# Side-chain changes in a minibinder against a DUF481 domain-containing protein

## The starting interface

The starting design was a 68-residue minibinder that lay against the β-sheet of a DUF481 domain-containing protein from Flavobacteriaceae.

Target sequence: MVEKENQWLKAALSTEYEKTRFSENDFILSEYDGKDIIETQRATLWLSGKHKVFKGKIILTHESYYQPSLEDGGNYRWQTDLGLELPLWKYLNFKINYTHTFESIVIANQKRRDNILTFGFKIKSYKED

Starting binder sequence: SDDYYLDIILHGREIILEFRKEDEDGNEELRRIRIRFDDNGELLDIENANELLPYERRQRRFRKKFGQ

Structure prediction before any mutation:
């Protein structure tokens, strides 16, 4: 884990087996009705980065993944997280973050998309050696 | 050094006020207050709710898996 504010970009690919138990068996997409368990093999494509722009006055962060089913093209999820940090003072950063999530298979009365907005402060407390 | 985070999280009809402390060893202390509103914008409740949102749990899982 990098403790300094560095710039970086990372990507990864993995596969995994997934078994999901649902609390209900009535789905927003009716082709899944009657199932309380859905199992699939997924791929995960993941991208994450931290970038300093305008001589470090603005720090941009992003993290995204895409997880399609290898067996069912209608079964997929993705998420994108976008962040902005403004160093206001040497121990104080202001932050704004936006996350959008999507999941194709949800039970009835659940939304396929979700949006989360976060803002706040990061405060470093240094101890002298 | 310790890192302190004071955050306001807007999610649907909820506002979550979060305090988080992270020490040099990666140990984390987290407190959340969740404020919920109905469809008319009227207050439903205020409670201590230190649970992470589902997307946050998934994000932490990926960061652990991929080394972030």
């Amino acid at each position: 884990m990098v403790e300094k504010e560095n710039q970086w970009l990372k990507a990864a690919l993995s596969t995994e087996y997934e078994k999901t138990r649902f609390s209900e068996n009535d789905f927003i997409l009716s082709e899944y009705d009657g199932k309380d368990i859905i199992e699939t093999q997924r791929a995960t494509l993941w991208l994450s980065g931290k970038h300093k722009v305008f001589k470090g006055k603005i720090i941009l962060t992003h993290e995204s993944y895409y997880q399609p089913s290898l067996e069912d093209g209608g079964n997929y999820r993705w998420q994108t997280d976008l962040g902005l940090e403004l160093p206001l003072w040497k121990y104080l950063n202001f932050k704004i973050n936006y996350t959008h999530t999507f999941e194709s298979i949800v039970i009835a009365n659940q939304k396929r998309r979700d949006n989360i907005l976060t803002f706040g402060f990061k405060i470093k407390s240094y101890k002298e050696d | 050094s310790d890192d302190y985070y004071l955050d306001i999280i807007l999610h649907g009809r909820e506002i979550i006020l979060e305090f988080r402390k992270e020490d040099e060893d990666g140990n984390e202390e987290l407190r959340r207050i969740r404020i919920r509103f109905d469809d008319n914008g009227e207050l439903l409740d205020i409670e201590n709710a230190n649970e992470l949102l589902p997307y946050e749990r998934r994000q932490r899982r990926f960061r652990k898996k991929f080394g972030q």

The binder's first strand paired with target residues Leu117 to Ser125 through backbone hydrogen bonds. Its helix crossed the sheet face, with binder Tyr55, Phe62 and Phe66 packed on the surface and polar side chains between them.

All structures and effects described here came from computational prediction, and none was confirmed by experiment. Each trial altered the running best, initially the starting design, and was compared with it. Changes always refer to the binder, and the residues they touched belong to the target.

## The helix face and the paired strand

Trial 1 combined p.Tyr55Leu, p.Arg58His and p.Phe66Trp in the helix. Tyr55 had packed on target Gln79, Thr99, Thr101 and Ile116, Arg58 had lain near Arg77, and Phe66 had covered Ala12, Ser14, Thr44 and Trp46. Predicted binding was much weaker. Leu55 reached only Thr99 and Ile116, His58 grazed target Tyr65, and Trp66 missed Trp46. Thinner packing along the helix was a likely cause, though no single change could be blamed.

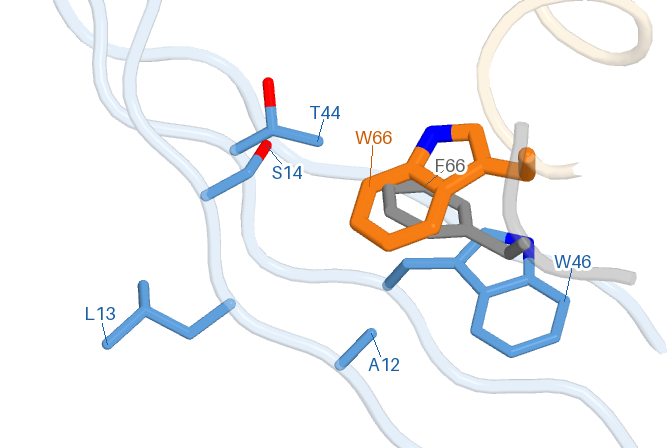
The p.Phe66Trp site near target Ala12, Ser14, Thr44 and Trp46, with the old side chain gray, the new one orange and target residues blue. Only one of the repeated predictions is pictured each time, with dashes for its possible hydrogen bonds; some don't hold up in repeat predictions, and the text doesn't count them.

Trial 2 made p.Leu6Phe in the strand, where leucine had been hydrogen-bonded through its backbone to target Phe121. Predicted binding was essentially unchanged. Phenylalanine kept that bond and added no packing, as might be expected of a position that engaged through its main chain.

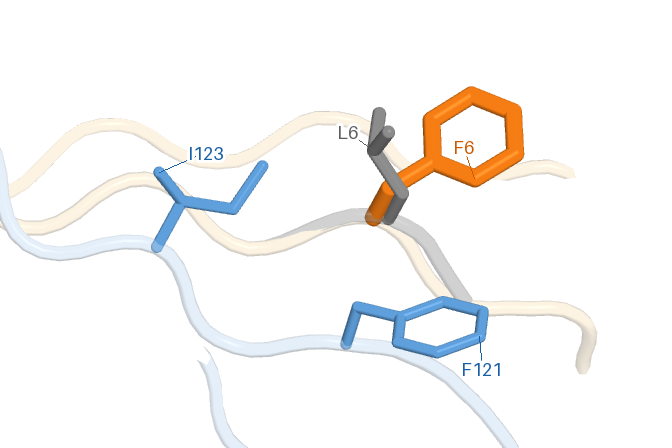
The p.Leu6Phe change beside target Phe121 and Ile123.

In trial 3, p.Tyr4Arg replaced a strand residue that paired with target Ile123 and packed on Ser125. Predicted binding stayed about level. Arg4 kept the pairing but left Ser125, while binder Asp3 gained a salt bridge to Lys122. The ring appeared dispensable or compensated for.

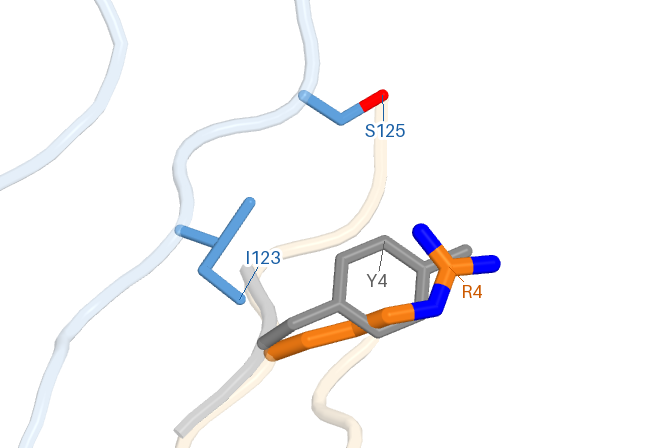
The p.Tyr4Arg change with target Ile123 and Ser125.

Trial 4 introduced p.Ser1Ala, p.Asp2Asn and p.Tyr5Lys at the N terminus. Ser1 had rested on target Tyr126, Asp2 had paired with Ser125, and Tyr5 had packed on Lys122. The result was far weaker predicted binding. Ala1 and Asn2 only brushed the target, and the backbone bond to Ser125 was gone. Fraying of the strand end may have been responsible, as may placing Lys5 against the like-charged Lys122.

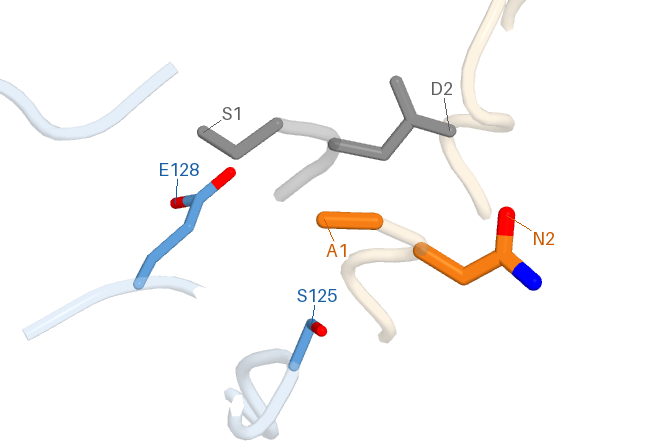
The p.Asp2Asn and p.Ser1Ala changes near target Ser125 and Glu128, with the old binder overlaid on the new pose.

Trial 5 brought together p.Leu10Phe, p.Glu24Asn and p.Tyr55Trp. Leu10 had paired with target Leu117 and packed on it and Phe119, loop residue Glu24 had no lasting contact, and Tyr55 had spanned Gln79 to Ile116. Predicted binding was similar. Phe10 kept the pairing but packed only on Phe119, and Trp55 only on Ile116. The pose shifted, and new contacts of binder Phe62 with Arg77, Gln79 and Thr101 may have offset the losses.

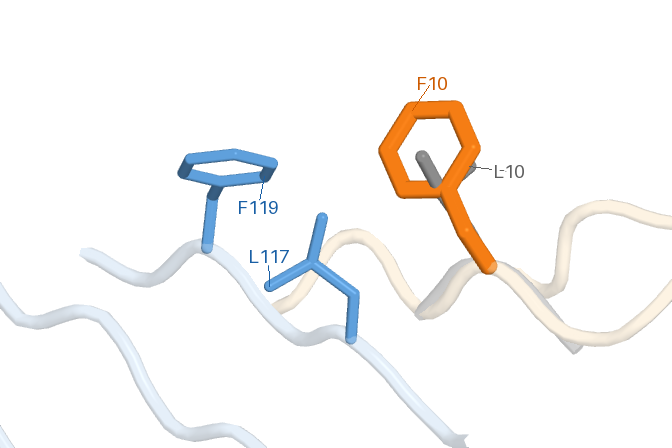
The p.Leu10Phe change against target Leu117 and Phe119.

Trial 6 comprised p.Asp3Tyr, p.Asp7His and p.Gln68Trp. In the strand, Asp3 had touched target Lys122, and Asp7 had met Thr118 and formed a salt bridge with Lys95. Terminal Gln68 had skimmed Trp8 and Lys10. Predicted binding hardly moved. Tyr3 additionally reached Lys124, His7 traded the bridge for contact with Gly120, and Trp68 packed on Trp8, Lys10 and Trp46. Extra aromatic surface at the ends thus brought no net benefit in this combination.

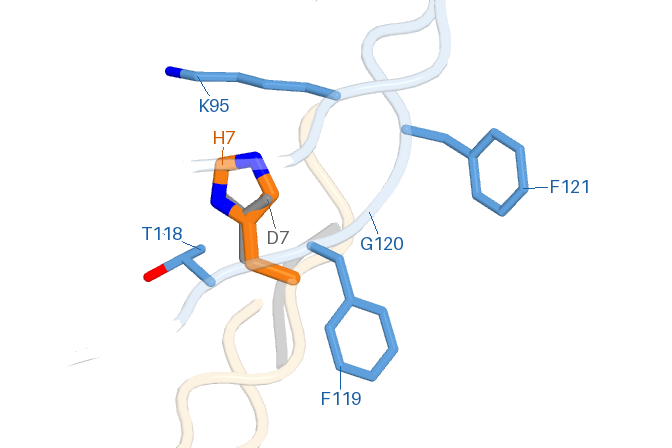
The p.Asp7His change among target Lys95, Thr118, Phe119 and Gly120.

## The helix over the sheet

Trial 7 combined p.His11Phe, p.Lys65Tyr and p.Phe66Leu. His11 had hydrogen-bonded to target Asp114 and packed on Ile116, Lys65 had bonded to Ser14 and Glu16, and Phe66 had occupied the patch beside Trp46. No appreciable difference in predicted binding followed. Phe11 kept only Ile116, binder Tyr65 touched Glu16 and hydrogen-bonded to Glu18, and Leu66 covered the same patch plus Leu13. Binder Arg58 formed a salt bridge with Asp114, perhaps compensating for lost polar contacts.

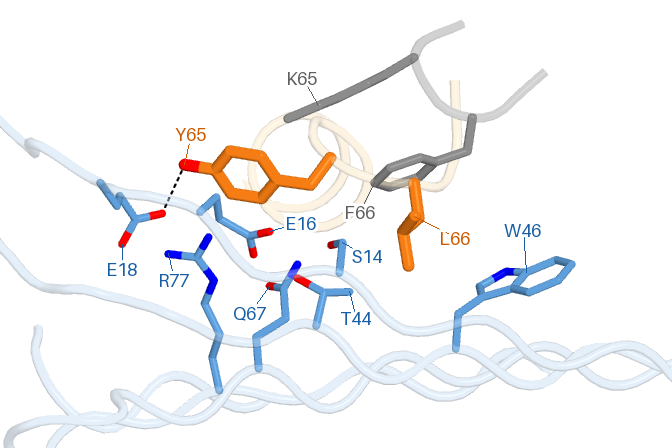
The p.Phe66Leu and p.Lys65Tyr changes near target Ser14, Glu16, Glu18 and Trp46, with the old binder superposed on the new pose.

Trial 8 made p.Phe62Leu in the helix, where the ring had packed on target Thr44, Tyr65 and Gln67. Predicted binding became stronger, and this design became the running best. Leu62 lay against target Trp46 and Tyr65, while binder Arg58 gained packing on Arg77 and Tyr55 lost Thr101. The smaller, branched side chain probably fitted the aromatic pair better than a ring that extended over polar residues.

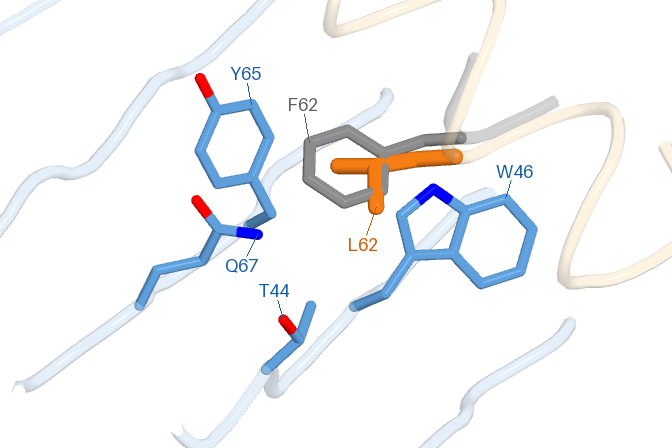
The p.Phe62Leu change with target Thr44, Trp46, Tyr65 and Gln67.

Trial 9 applied p.Ser1Glu, p.Asp7Asn and p.Lys65Tyr. Ser1 had touched target Tyr126, while Asp7 and Lys65 had formed salt bridges with Lys95 and Glu16, respectively. Predicted binding remained comparable. Glu1 kept Tyr126, Asn7 kept Thr118, and the new tyrosine scarcely reached Ser14. Both bridges disappeared, suggesting that neither was essential, perhaps because water competes well for surface charges.

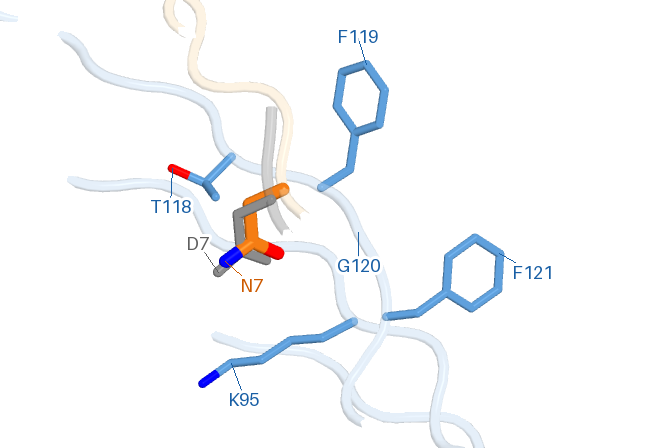
The p.Asp7Asn change near target Lys95 and Thr118.

In trial 10, p.Arg58Tyr replaced a helix residue that packed on target Tyr65 and Arg77, close to the latter's positive charge. The effect on predicted binding was negligible. Tyr58 packed on target Tyr65 and Gln67 and hydrogen-bonded to Gln67. Relief of the charge clash may simply have balanced the lost Arg77 packing.

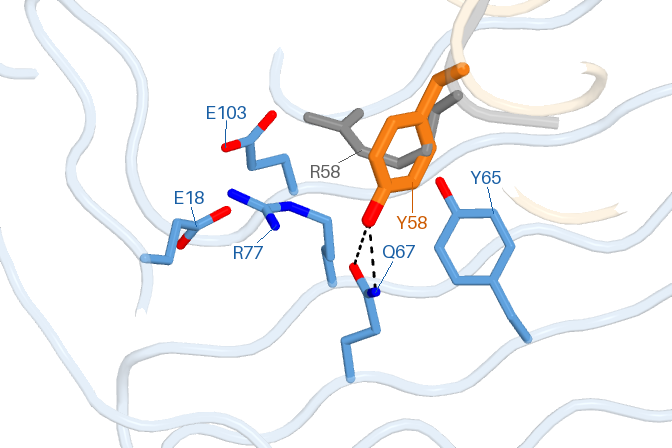
The p.Arg58Tyr change among target Tyr65, Gln67 and Arg77.

## The strand and the flanks of the helix

Trial 11 joined p.Ile8Met, p.His11Arg and p.Lys21Asn. Ile8 had paired with target Phe119, His11 had engaged Asp114 and Ile116, and Lys21, on the second strand, had no stable contact. Predicted binding was much as before. Met8 preserved the pairing, and Arg11 kept both neighbours while forming a salt bridge with Asp114. That bridge may have been worth little more than the hydrogen bond it replaced.

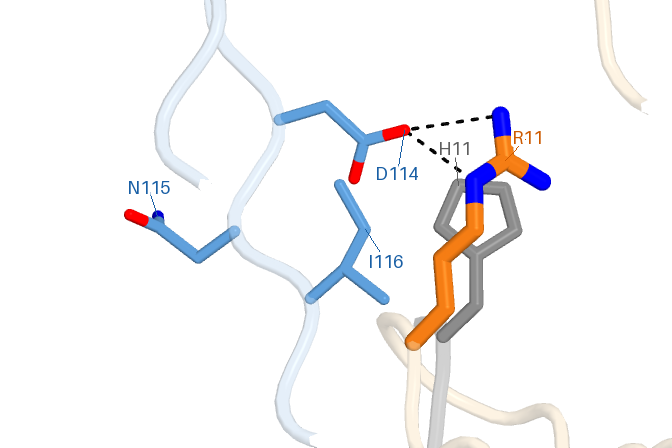
The p.His11Arg change beside target Asp114 and Ile116.

Trial 12 combined p.Tyr4Phe, p.Asp7Thr and p.Arg58Tyr. Tyr4 had contacted target Ile123 and Ser125, Asp7 had contacted Lys95 and Thr118, and Arg58 had lain on Tyr65 and Arg77. Predicted binding held steady. Phe4 retained its contacts, implying no need for the hydroxyl. Thr7 moved to Phe119 and Gly120, and Tyr58 again hydrogen-bonded to Gln67, apparently exchanges of similar value.

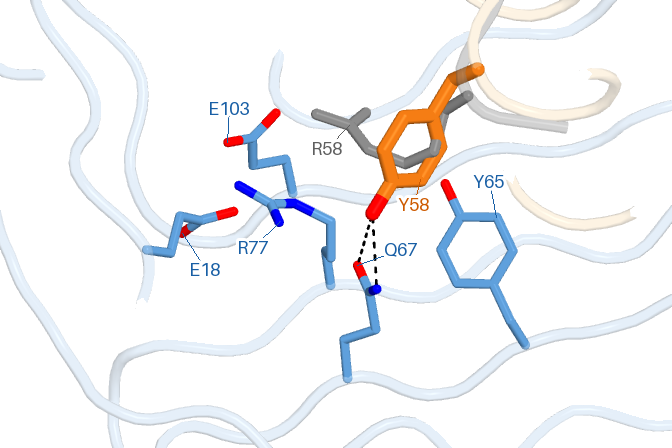
The p.Arg58Tyr change with target Tyr65, Gln67 and Arg77.

Trial 13 placed p.Lys65Arg, p.Phe66Met and p.Gly67Asp at the helix end. Lys65 had bonded to target Ser14 and Glu16, Phe66 had packed between Ala12 and Trp46, and the Gly67 backbone had hydrogen-bonded to Lys10. Predicted binding was about the same. Arg65 made no lasting contact, Met66 covered the old patch plus Leu13, and Asp67 touched Trp46 and formed a salt bridge with Lys10. Flexible, nonpolar methionine seemed an adequate substitute for the ring.

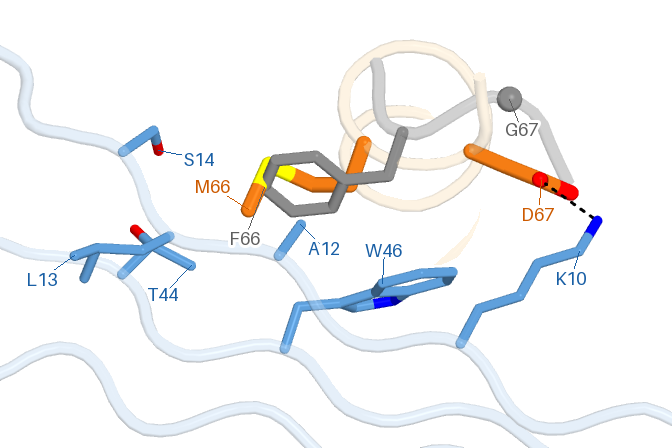
The p.Phe66Met and p.Gly67Asp changes near target Lys10, Ala12, Ser14 and Trp46.

Trial 14 consisted of p.Tyr5Gln, p.Arg58Ala and p.Lys65Met. Tyr5 had packed on target Lys122, Arg58 on Tyr65 and Arg77, and Lys65 had bonded to Ser14 and Glu16. Predicted binding was weaker. Gln5 kept Lys122 and hydrogen-bonded to Lys95, but Ala58 and Met65 made only glancing contact with target Tyr65 and Ser14, respectively. Since the Lys65 bonds had been lost before without harm, the reduced bulk at 58 or the missing ring at 5 seemed likelier causes.

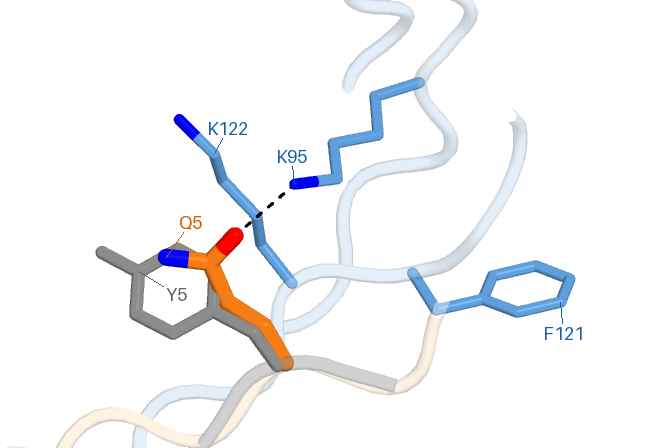
The p.Tyr5Gln change near target Lys95, Phe121 and Lys122.

Trial 15 made p.Ile8Leu, at the strand residue paired with target Phe119. Predicted binding showed no real change. Leucine kept the backbone bond, which, as with methionine, seemed to matter more than the shape of the nonpolar side chain.

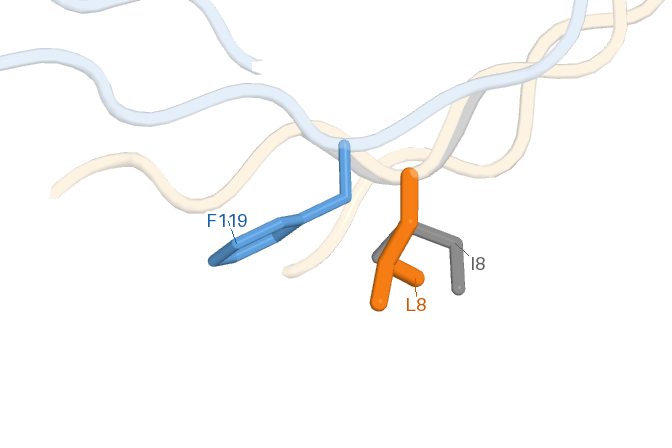
The p.Ile8Leu change next to target Phe119.

Trial 16 introduced p.Asp7Leu, p.His11Lys and p.Glu18Ser. Asp7 had engaged target Lys95 and Thr118, His11 had met Asp114 and Ile116, and second-strand Glu18 had no steady partner. Predicted binding was stronger, and all three changes entered the running best. Leu7 packed on Thr118 and Gly120, Lys11 kept its neighbours and formed a salt bridge with Asp114, and Ser18 stayed clear of the target. Binder Asp3 also gained a bridge to Lys124, Tyr5 reached Lys95, and Ile8 packed on Phe119. Nonpolar cover over the glycine, which has no side chain, may have helped, but no change was isolated.

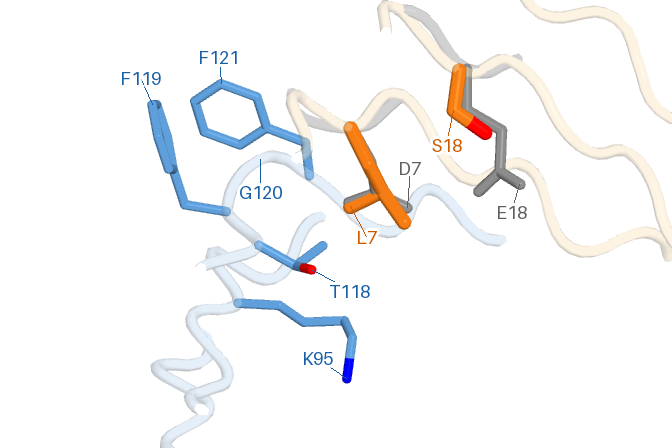
The p.Asp7Leu and p.Glu18Ser changes, with target Lys95, Thr118, Phe119 and Gly120.

Trial 17 combined p.Tyr4Phe, p.Leu7Val and p.Phe66Tyr. Tyr4 had met target Ile123 and Ser125, Leu7 had covered Thr118 and Gly120, and Phe66 had packed on Ala12, Ser14, Thr44 and Trp46. Predicted binding was effectively unaltered. All three replacements kept those contacts, with Val7 adding Phe119 and Tyr66 a hydrogen bond to Ser14, while binder Tyr5 lost Lys95. These conservative changes probably preserved the overall fit.

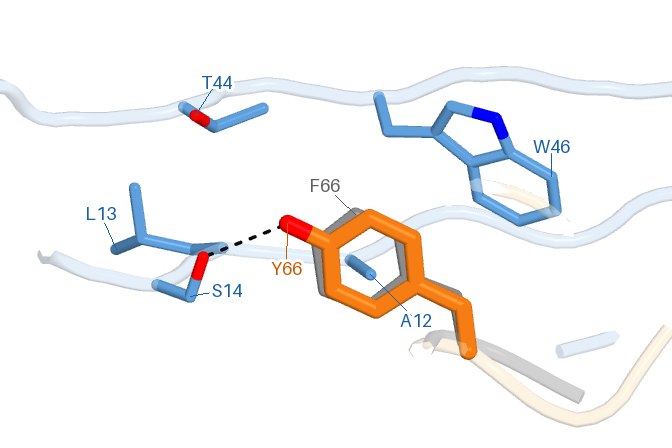
The p.Phe66Tyr change over target Ala12, Ser14, Thr44 and Trp46.

## The interface as a whole

The overall best came from trial 16 and carried p.Asp7Leu, p.His11Lys, p.Glu18Ser and p.Phe62Leu. Its interface was modelled with confidence, and its predicted binding was much stronger than that of the starting design.

Final binder sequence: SDDYYLLIILKGREIILSFRKEDEDGNEELRRIRIRFDDNGELLDIENANELLPYERRQRRLRKKFGQ

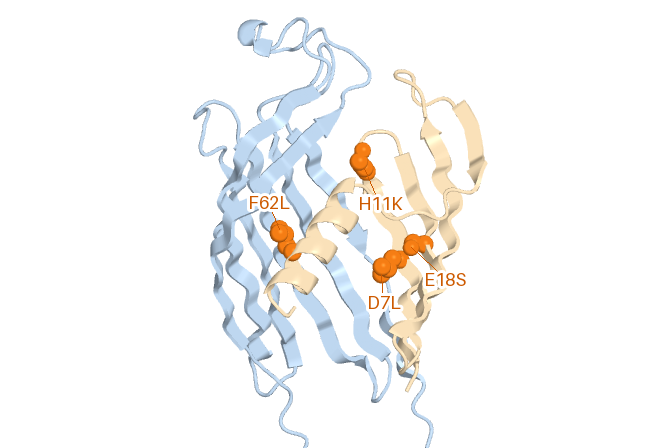
The final complex, with the target pale blue, the binder pale orange and side chains that differ from the start shown as orange spheres.

The predictions favored unbroken backbone pairing from binder positions 2, 4, 6, 8 and 10 to target Ser125, Ile123, Phe121, Phe119 and Leu117, with latitude in the side chains at 4, 6, 8 and 10. They favored leucine or valine at binder position 7, over target Thr118 and Gly120, and lysine at 11, beside Asp114, although these were only tested in combination.

On the binder helix, the clearest preference was for leucine at 62, against target Trp46 and Tyr65. Position 66 accepted phenylalanine, tyrosine, leucine or methionine, position 58 suited a large side chain such as arginine or tyrosine, and an aromatic residue at 55 covered target Ile116. The predictions disfavored combinations that loosened the binder's N terminus, replaced Tyr5, shrank the side chains at 55 or 58, or included tryptophan at 66. Extra surface hydrogen bonds and salt bridges were not reliable routes to stronger predicted binding.